A methionine at the end of a helix offers a flexible, oily side chain among polar neighbours on our target, the DnaA regulatory inactivator Hda from Methylococcaceae.

The target sequence: MQQLPLQFEFKGNENFGNFYPENNQELLEQLKNCSAGNGQPFIFLHGQSGHGKTHLLHASCKHAQQQGRSSFYLGFTGSPLAEPEIVTGLENYDLVCLDDIDRIAGDSVWELAIFNLYNQLQGLGHALIVASSLKPNKAQFSLPDLRTRLNWGLTLSVNSLSDTGKIAALTLRAGQMGLEIPPAAGQFLLTHYHRNLASLWTLLEQLDRATLAAQRKLTVPFLKQFLTNNHDL

The starting design, a two-helix minibinder of 79 residues: MSIDEYLEEFIRFTEQARRVMQLRYEQYAKKHKGGGGKKKVKKFLKLLIRQFPKIVEYNLNDFLSNVEQLQRRQQRQRQ

Folding the sequences together gives this model.
């Protein structure tokens, strides 16, 4: 389990170009503008776990870097949480991205630290993108001043991909790995495999290894056998 | 991207992470001069020392996974 990261995560393939947009086009434009130092400087991103929030935060950091701007990613996933002092100095980044911020809701010391970070970034004209599985009012933040800050910025929802959209996203990523997903295999997954996007990424990695090892193309019979032999997928 | 180019990106990442940690330590130490500040600075340093190797290890594992994926892509192209 990863402890709280202190800097921008190196993710070579998590960029805006390989995030399948479907119904998230406005979301992507707002994040790109914020990352470039334009548009809304404070964004609250919410959506279900496994639907691309972490990908979007990494993409935002990478986009900022490509624009010559400094960025920092800090995730609150995992246990134990670091102490709030870990955020000291983050105000000096052009863009700060905080993932799973609902994890610190109800912790008065953490909430005050995040509120102060908000104020410092605002005073310096820097940007902040936070992500949560819950909307600001549902996340049970206790500090009224923090709730005010979280609600006055731009709130954006990550729309879940349709089943067809999930297969399109899977096909896009597979192509980048050199793995072709034939239409029949895609259709089989649509009818028989109903899992979130994160689970599909895990499946894809395993199929890549398995098809290469077997020196087989990804066919419906192969996929069917693979899923039977790996029933926990 | 070649494996050598990808390795160079990972090396730059680790150097950037080290410099970021050093900068944050120095800024924290400067901010907390005086009486009780030494205890706070020591605690912050222990936090950074605990986090840096894990950050590097996490990203090294991600780097190695990406290299393996690149190698599989190249192997597929030869078949």

All structures and binding outcomes here are computed, not measured. Each mutant is compared with its parent, the best design so far, and changes always refer to binder residues.

A17H puts a ring on the first helix, where alanine has no lasting contact with the target. Is predicted binding lower or higher?

Result: Lower. The mutant cannot be placed reliably on the target, perhaps because histidine needs more room than alanine.

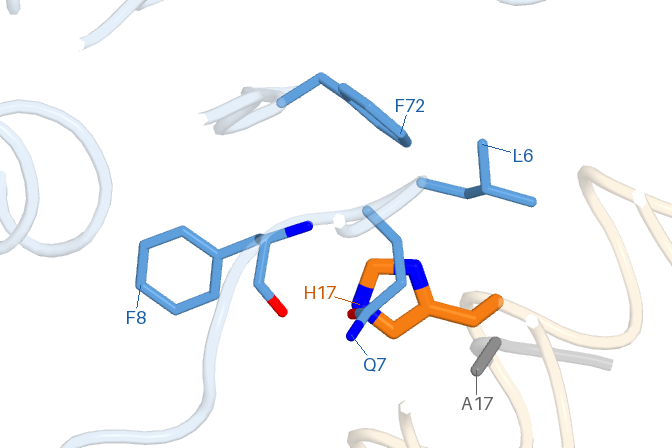
A17H overlaid on the parent's pose near target L6, F8 and F72, with the old side chain gray, the new one orange and target residues blue. Only one of the repeated predictions is pictured each time, with dashes for its possible hydrogen bonds; the text goes by what most predictions agree on, which may be fewer bonds.

K54R+R73E alters the second helix. Binder K54 has no regular partner, while R73 hydrogen-bonds to the backbone of target Q176 and rests against M177. Is this mutant predicted to be the better binder?

Result: No, predicted worse, with no dependable pose. Glutamate cannot donate arginine's hydrogen bond, though either change could be responsible.

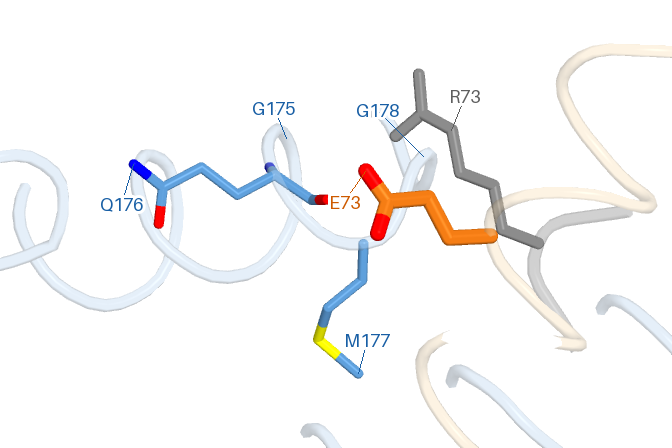
R73E beside target Q176 and M177.

R50P replaces a second-helix arginine that has no stable hold on the target. Does it help, hurt or leave predicted binding alone?

Result: It hurts. No clear pose emerges, plausibly because proline lacks the backbone hydrogen a helix needs and distorts it.

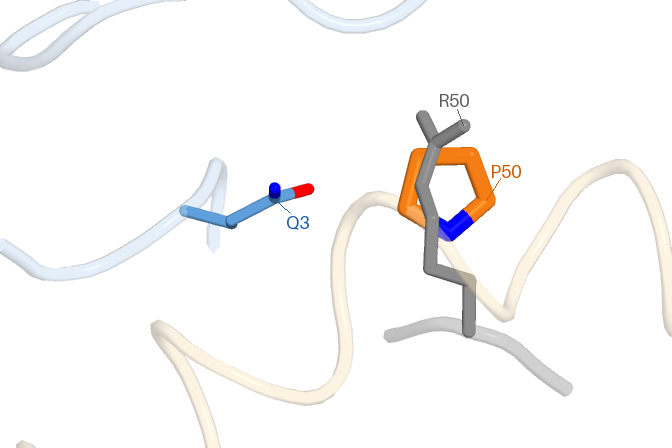
R50P overlaid on the parent's pose near target Q3.

K54E reverses the charge of the binder's unpartnered lysine. Is modelled binding tighter or looser?

Result: Looser. The placement is uncertain, and the contacts do not explain why.

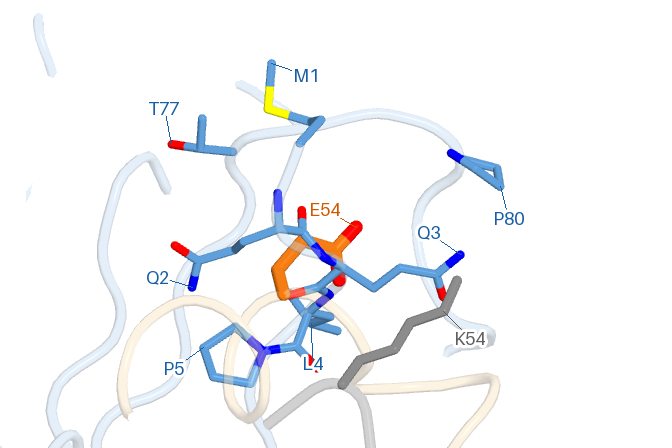
K54E near target M1 through P5, T77 and P80.

N59Y+R73Q changes two second-helix residues. Binder N59 touches target F10 and bonds to its backbone, while binder R73 meets target Q176 and M177. Is predicted binding gained or reduced?

Result: Reduced, with no settled pose. Both backbone bonds may suffer, but the two effects cannot be separated.

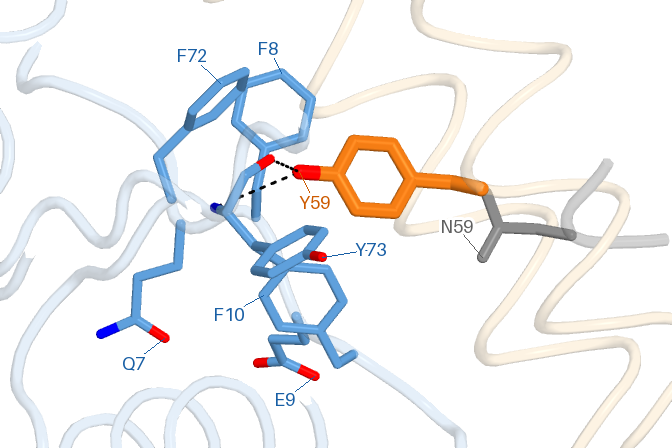
N59Y near target E9, F10 and F72.

F13N+R72H+Q75K spans both helices. Binder F13 lies against target E9 and F10. Binder R72 forms salt bridges with target E205 and D208 and, like binder Q75, touches target L212. Is predicted binding lower or higher?

Result: Lower, and the mutant finds no reliable position. Losing aromatic packing and salt bridges together is a plausible cause.

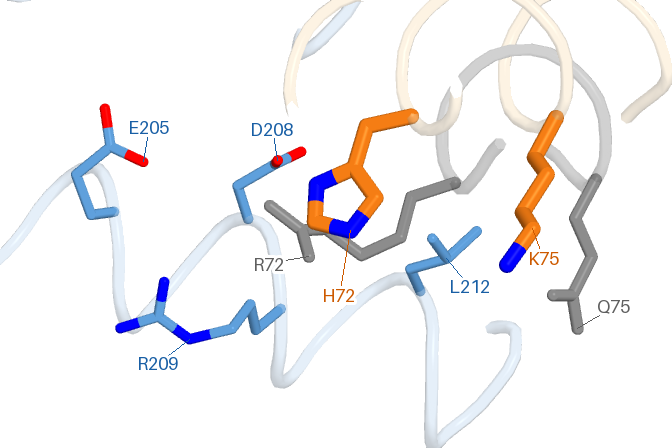
R72H+Q75K beside target E205, D208 and L212.

E9K flips a charge on the first helix, where the glutamate only grazes target F10. Is this mutant predicted to bind better?

Result: No, predicted worse, with an uncertain pose. So faint a contact does not account for the loss.

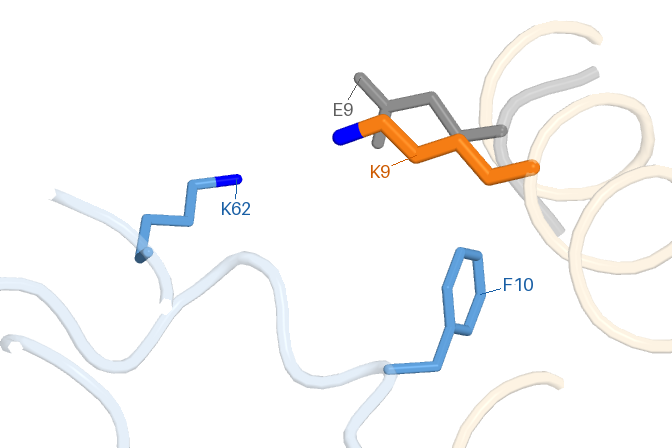
E9K near target F10 and K62.

I3E+Q16L changes two first-helix residues, neither consistently touching the target. Is the pair predicted to help, hurt or be neutral?

Result: It hurts. The complex is poorly defined, and no lost contact points to a cause.

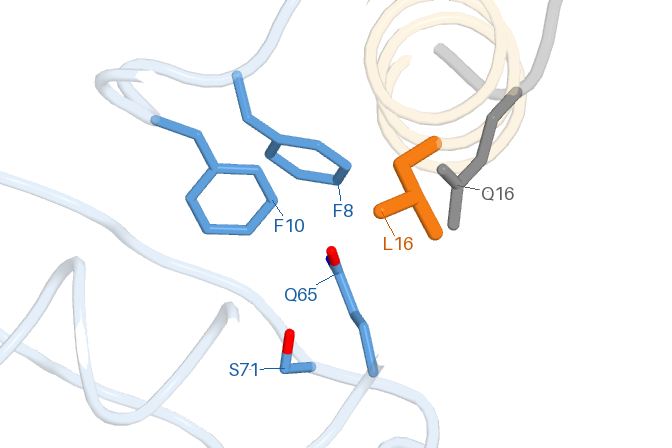
Q16L near target F10, Q65 and S71.

A17H+R24F+F44Y combines the histidine at the unengaged position 17 with two interface changes. Binder R24 hydrogen-bonds to the backbone of target I86 and T88, and binder F44 leans on target E85. Is predicted binding tighter or looser?

Result: Looser, without a trustworthy pose. Phenylalanine cannot make arginine's bonds, but A17H is unfavourable even alone, so the blame may be shared.

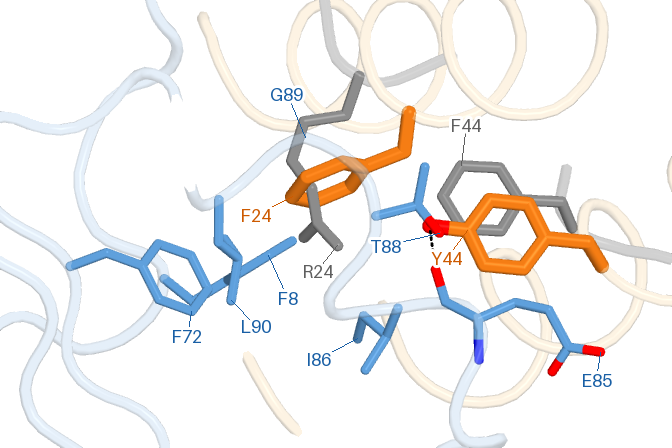
R24F+F44Y beside target E85, I86 and T88.

V20M+L47I changes a hydrophobic residue on each helix. Binder V20 just brushes target L6, F72 and Y93, while binder L47 sits against target I86. Is predicted binding gained or reduced?

Result: Gained, by a wide margin, and this mutant becomes the parent. Binder M20 nestles against target N92 and Y93, and binder I47 keeps the contact with target I86. The pose shifts, bringing binder F13, Q16 and L23 against target Q65, S70 and N92, respectively. Methionine may fill space that valine cannot reach, although neither change is tested alone.

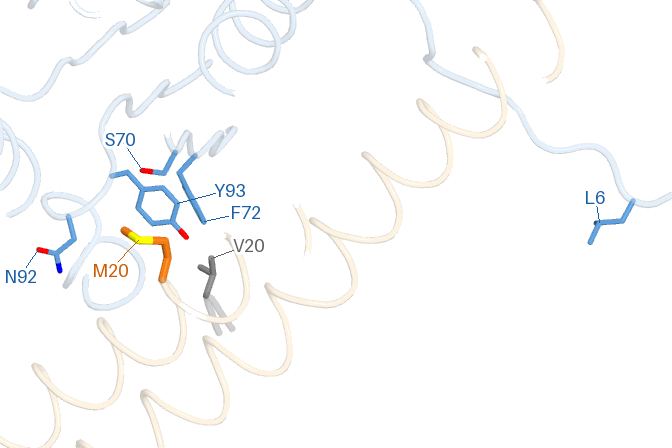
V20M beside target F72, N92 and Y93.

R73Q+Q75N shortens two side chains late in the second helix. Binder R73 now bonds to the backbone of target G175 and Q176 and touches M177, while binder Q75 meets target L212. Is predicted binding lower or higher?

Result: Much lower, with no clear placement. The shorter residues may both fall short of their partners.

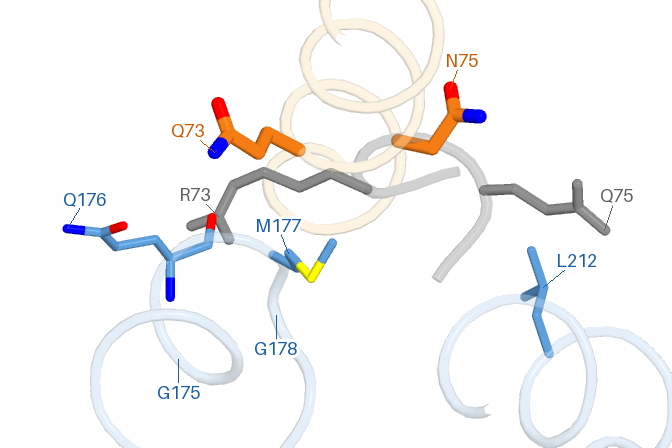
R73Q+Q75N overlaid on the parent's pose near target G175, Q176, M177 and L212.

Q69L replaces a second-helix glutamine that hydrogen-bonds to target N13 and E205. Is this mutant predicted to be the better binder?

Result: Yes, predicted far better, and it becomes the parent. Binder L69 presses against target M177, the helix-end methionine. Elsewhere, binder E9 bonds to target Q66, binder R12 bonds to the backbone of target Q65, and binder R76 touches target L179, while binder D62 loses its bond to the backbone of target N13. Covering an oily side chain probably pays more here than hydrogen bonds that water can also supply.

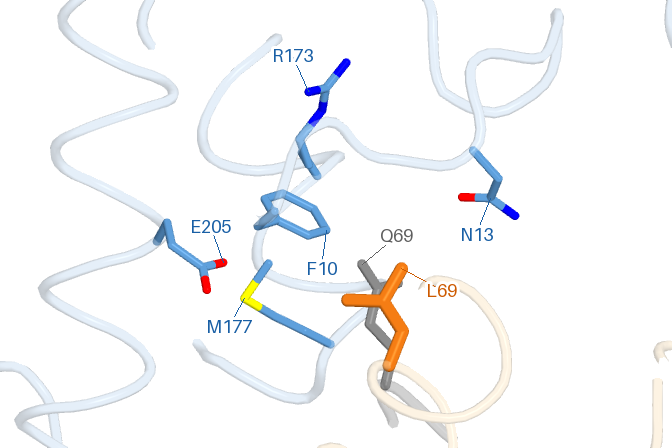
Q69L among target N13, M177 and E205.

K43R+I47V+R73L runs along the second helix. Binder K43 forms a salt bridge with target E85, binder I47 touches target E83, E85 and I86, and binder R73 holds the target backbone at G175 and Q176. Is the trio predicted to help, hurt or be neutral?

Result: It hurts badly, leaving no dependable pose. Leucine cannot supply those backbone bonds and valine offers less packing surface, but no single cause is isolated.

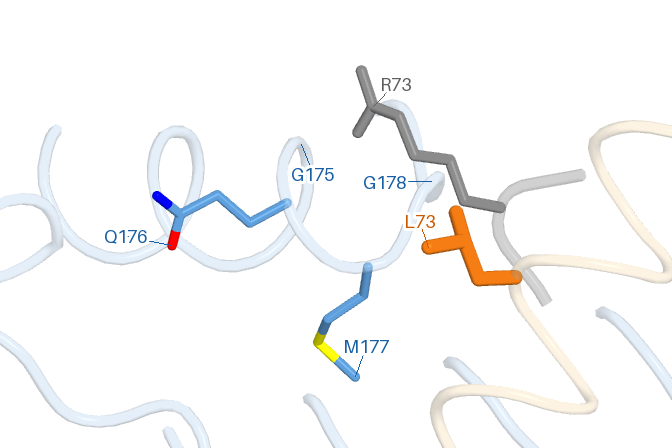
R73L beside target G175, Q176 and M177.

L64F enlarges a second-helix leucine that rests on target F8. Is modelled binding tighter or looser?

Result: Much looser. Binder F64 finds no lasting contact, and binder E9 and R12 lose their bonds to target Q66 and Q65. The rigid ring may fit poorly and unsettle the binder's seating.

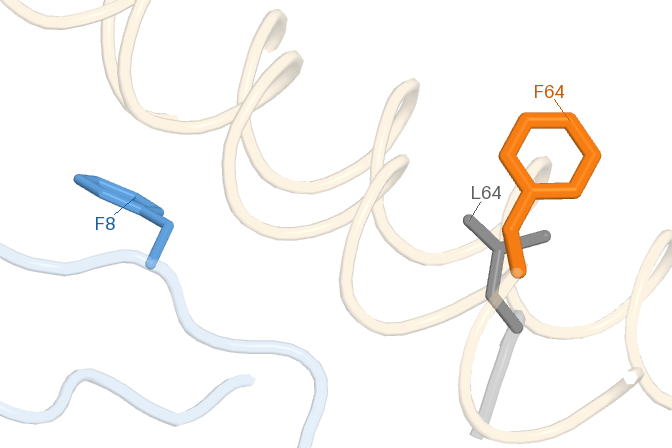
L64F near target F8.

D62E+R76Q alters two charged residues on the second helix. Binder D62 pairs with target K62. Binder R76 pairs with target D208, hydrogen-bonds to T211 and the backbone of G178 and D208, and lies against L179 and L212. Is predicted binding gained or reduced?

Result: Greatly reduced, and the pose is unresolved. Glutamine probably cannot sustain arginine's network, though the longer acid at position 62 may also matter.

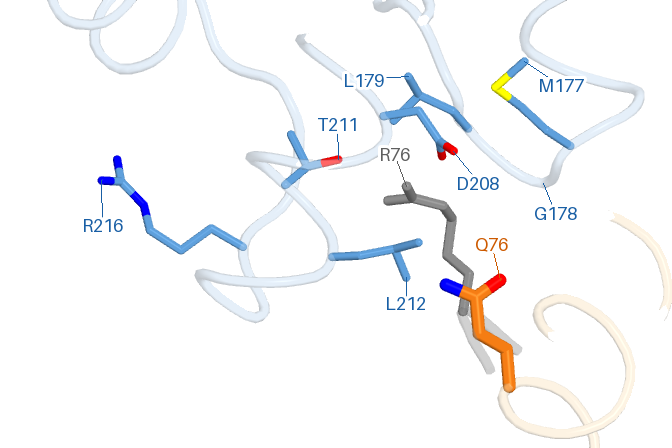
R76Q overlaid on the parent's pose near target G178, D208, T211 and L212.

F13R+S65V+E68Q involves both helices. Binder F13 rests on target Q65, binder S65 skims target E9, and binder E68 sits near the like-charged target E205. Is predicted binding lower or higher?

Result: Higher, and all three changes pass into the new parent. Binder R13 touches and hydrogen-bonds to target Q65, despite the positive target K62 nearby. Binder V65 meets target N13, binder Q68 meets target F8, and binder Q16 gains bonds to target Q65 and the S71 backbone. Binder R12 loses its backbone bond, and binder R72 loses its salt bridge to target E205 but escapes the like charge of target R209. New hydrogen bonds and relief of acid repulsion may share the credit.

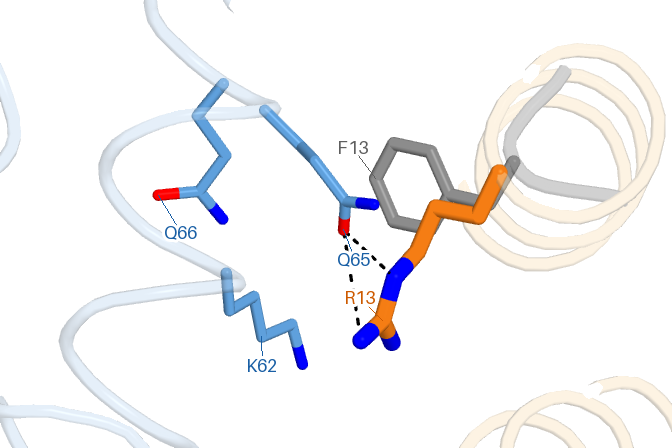
F13R beside target K62, Q65 and Q66.

Q68H replaces the binder glutamine that now touches target F8. Is this mutant predicted to bind better?

Result: No, predicted comparable, so the parent stays. Binder H68 has no regular partner, and packing is lost between binder Q16 and target Q65 and between binder L69 and target F8. These contacts seem to contribute little.

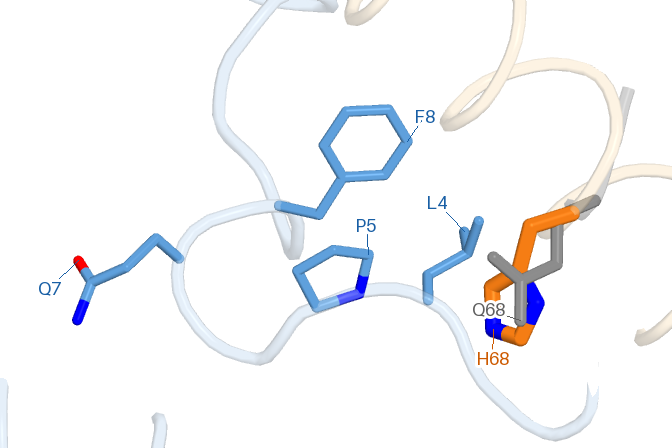
Q68H near target Q7 and F8.

R24L replaces the first-helix arginine that bonds to the backbone of target I86 and T88 and lies along G89 and L90. Is it predicted to help, hurt or be neutral?

Result: It hurts severely, and no reliable pose remains. Leucine, like the earlier phenylalanine, has no side-chain hydrogen-bond donor, which suggests that hydrophobic bulk cannot replace those backbone bonds.

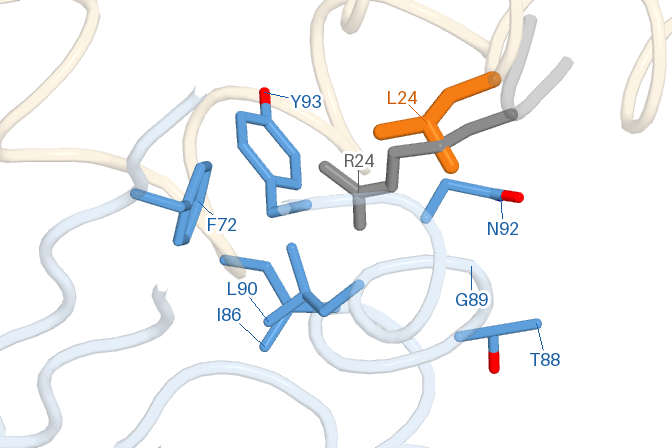
R24L overlaid on the parent's pose near target I86, T88, G89 and L90.

The best design carries F13R+V20M+L47I+S65V+E68Q+Q69L and is predicted to bind far better than the start, with a confidently modelled interface.

Its sequence: MSIDEYLEEFIRRTEQARRMMQLRYEQYAKKHKGGGGKKKVKKFLKILIRQFPKIVEYNLNDFLVNVQLLQRRQQRQRQ

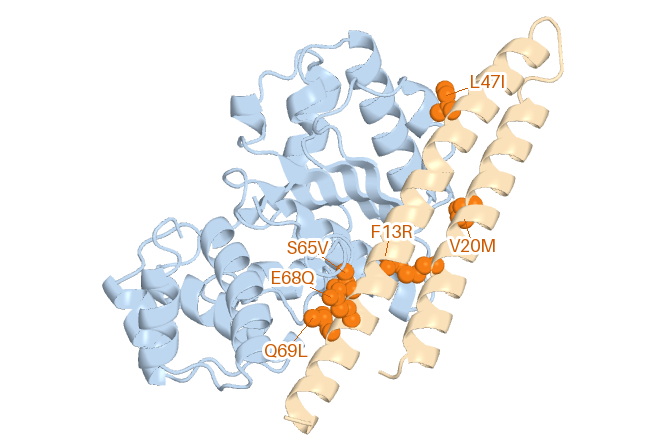
The final complex, with the target pale blue, the binder pale orange and side chains that differ from the start as orange spheres.

What does this target want from a binder? The predictions favor long hydrogen-bond donors aimed at its backbone. Binder R24, at target I86 and T88, is the clearest case. Binder R73 at target Q176 and binder R76 around target D208 appear similar, though neither is changed alone.

They also favor nonaromatic hydrophobic side chains: leucine at binder position 69 against target M177 and, as a pair, binder M20 against target N92 and Y93 with binder I47 against target I86. Binder R13 near target Q65 is favored together with valine at binder position 65 and an uncharged residue at 68, where glutamine and histidine serve about equally.

The predictions argue against shortening the binder's backbone-binding arginines or making them hydrophobic, and against a bulky ring at position 64. In the starting design they also disfavor histidine at 17, proline at 50 and charge reversals at 9 or 54, even though those positions scarcely meet the target.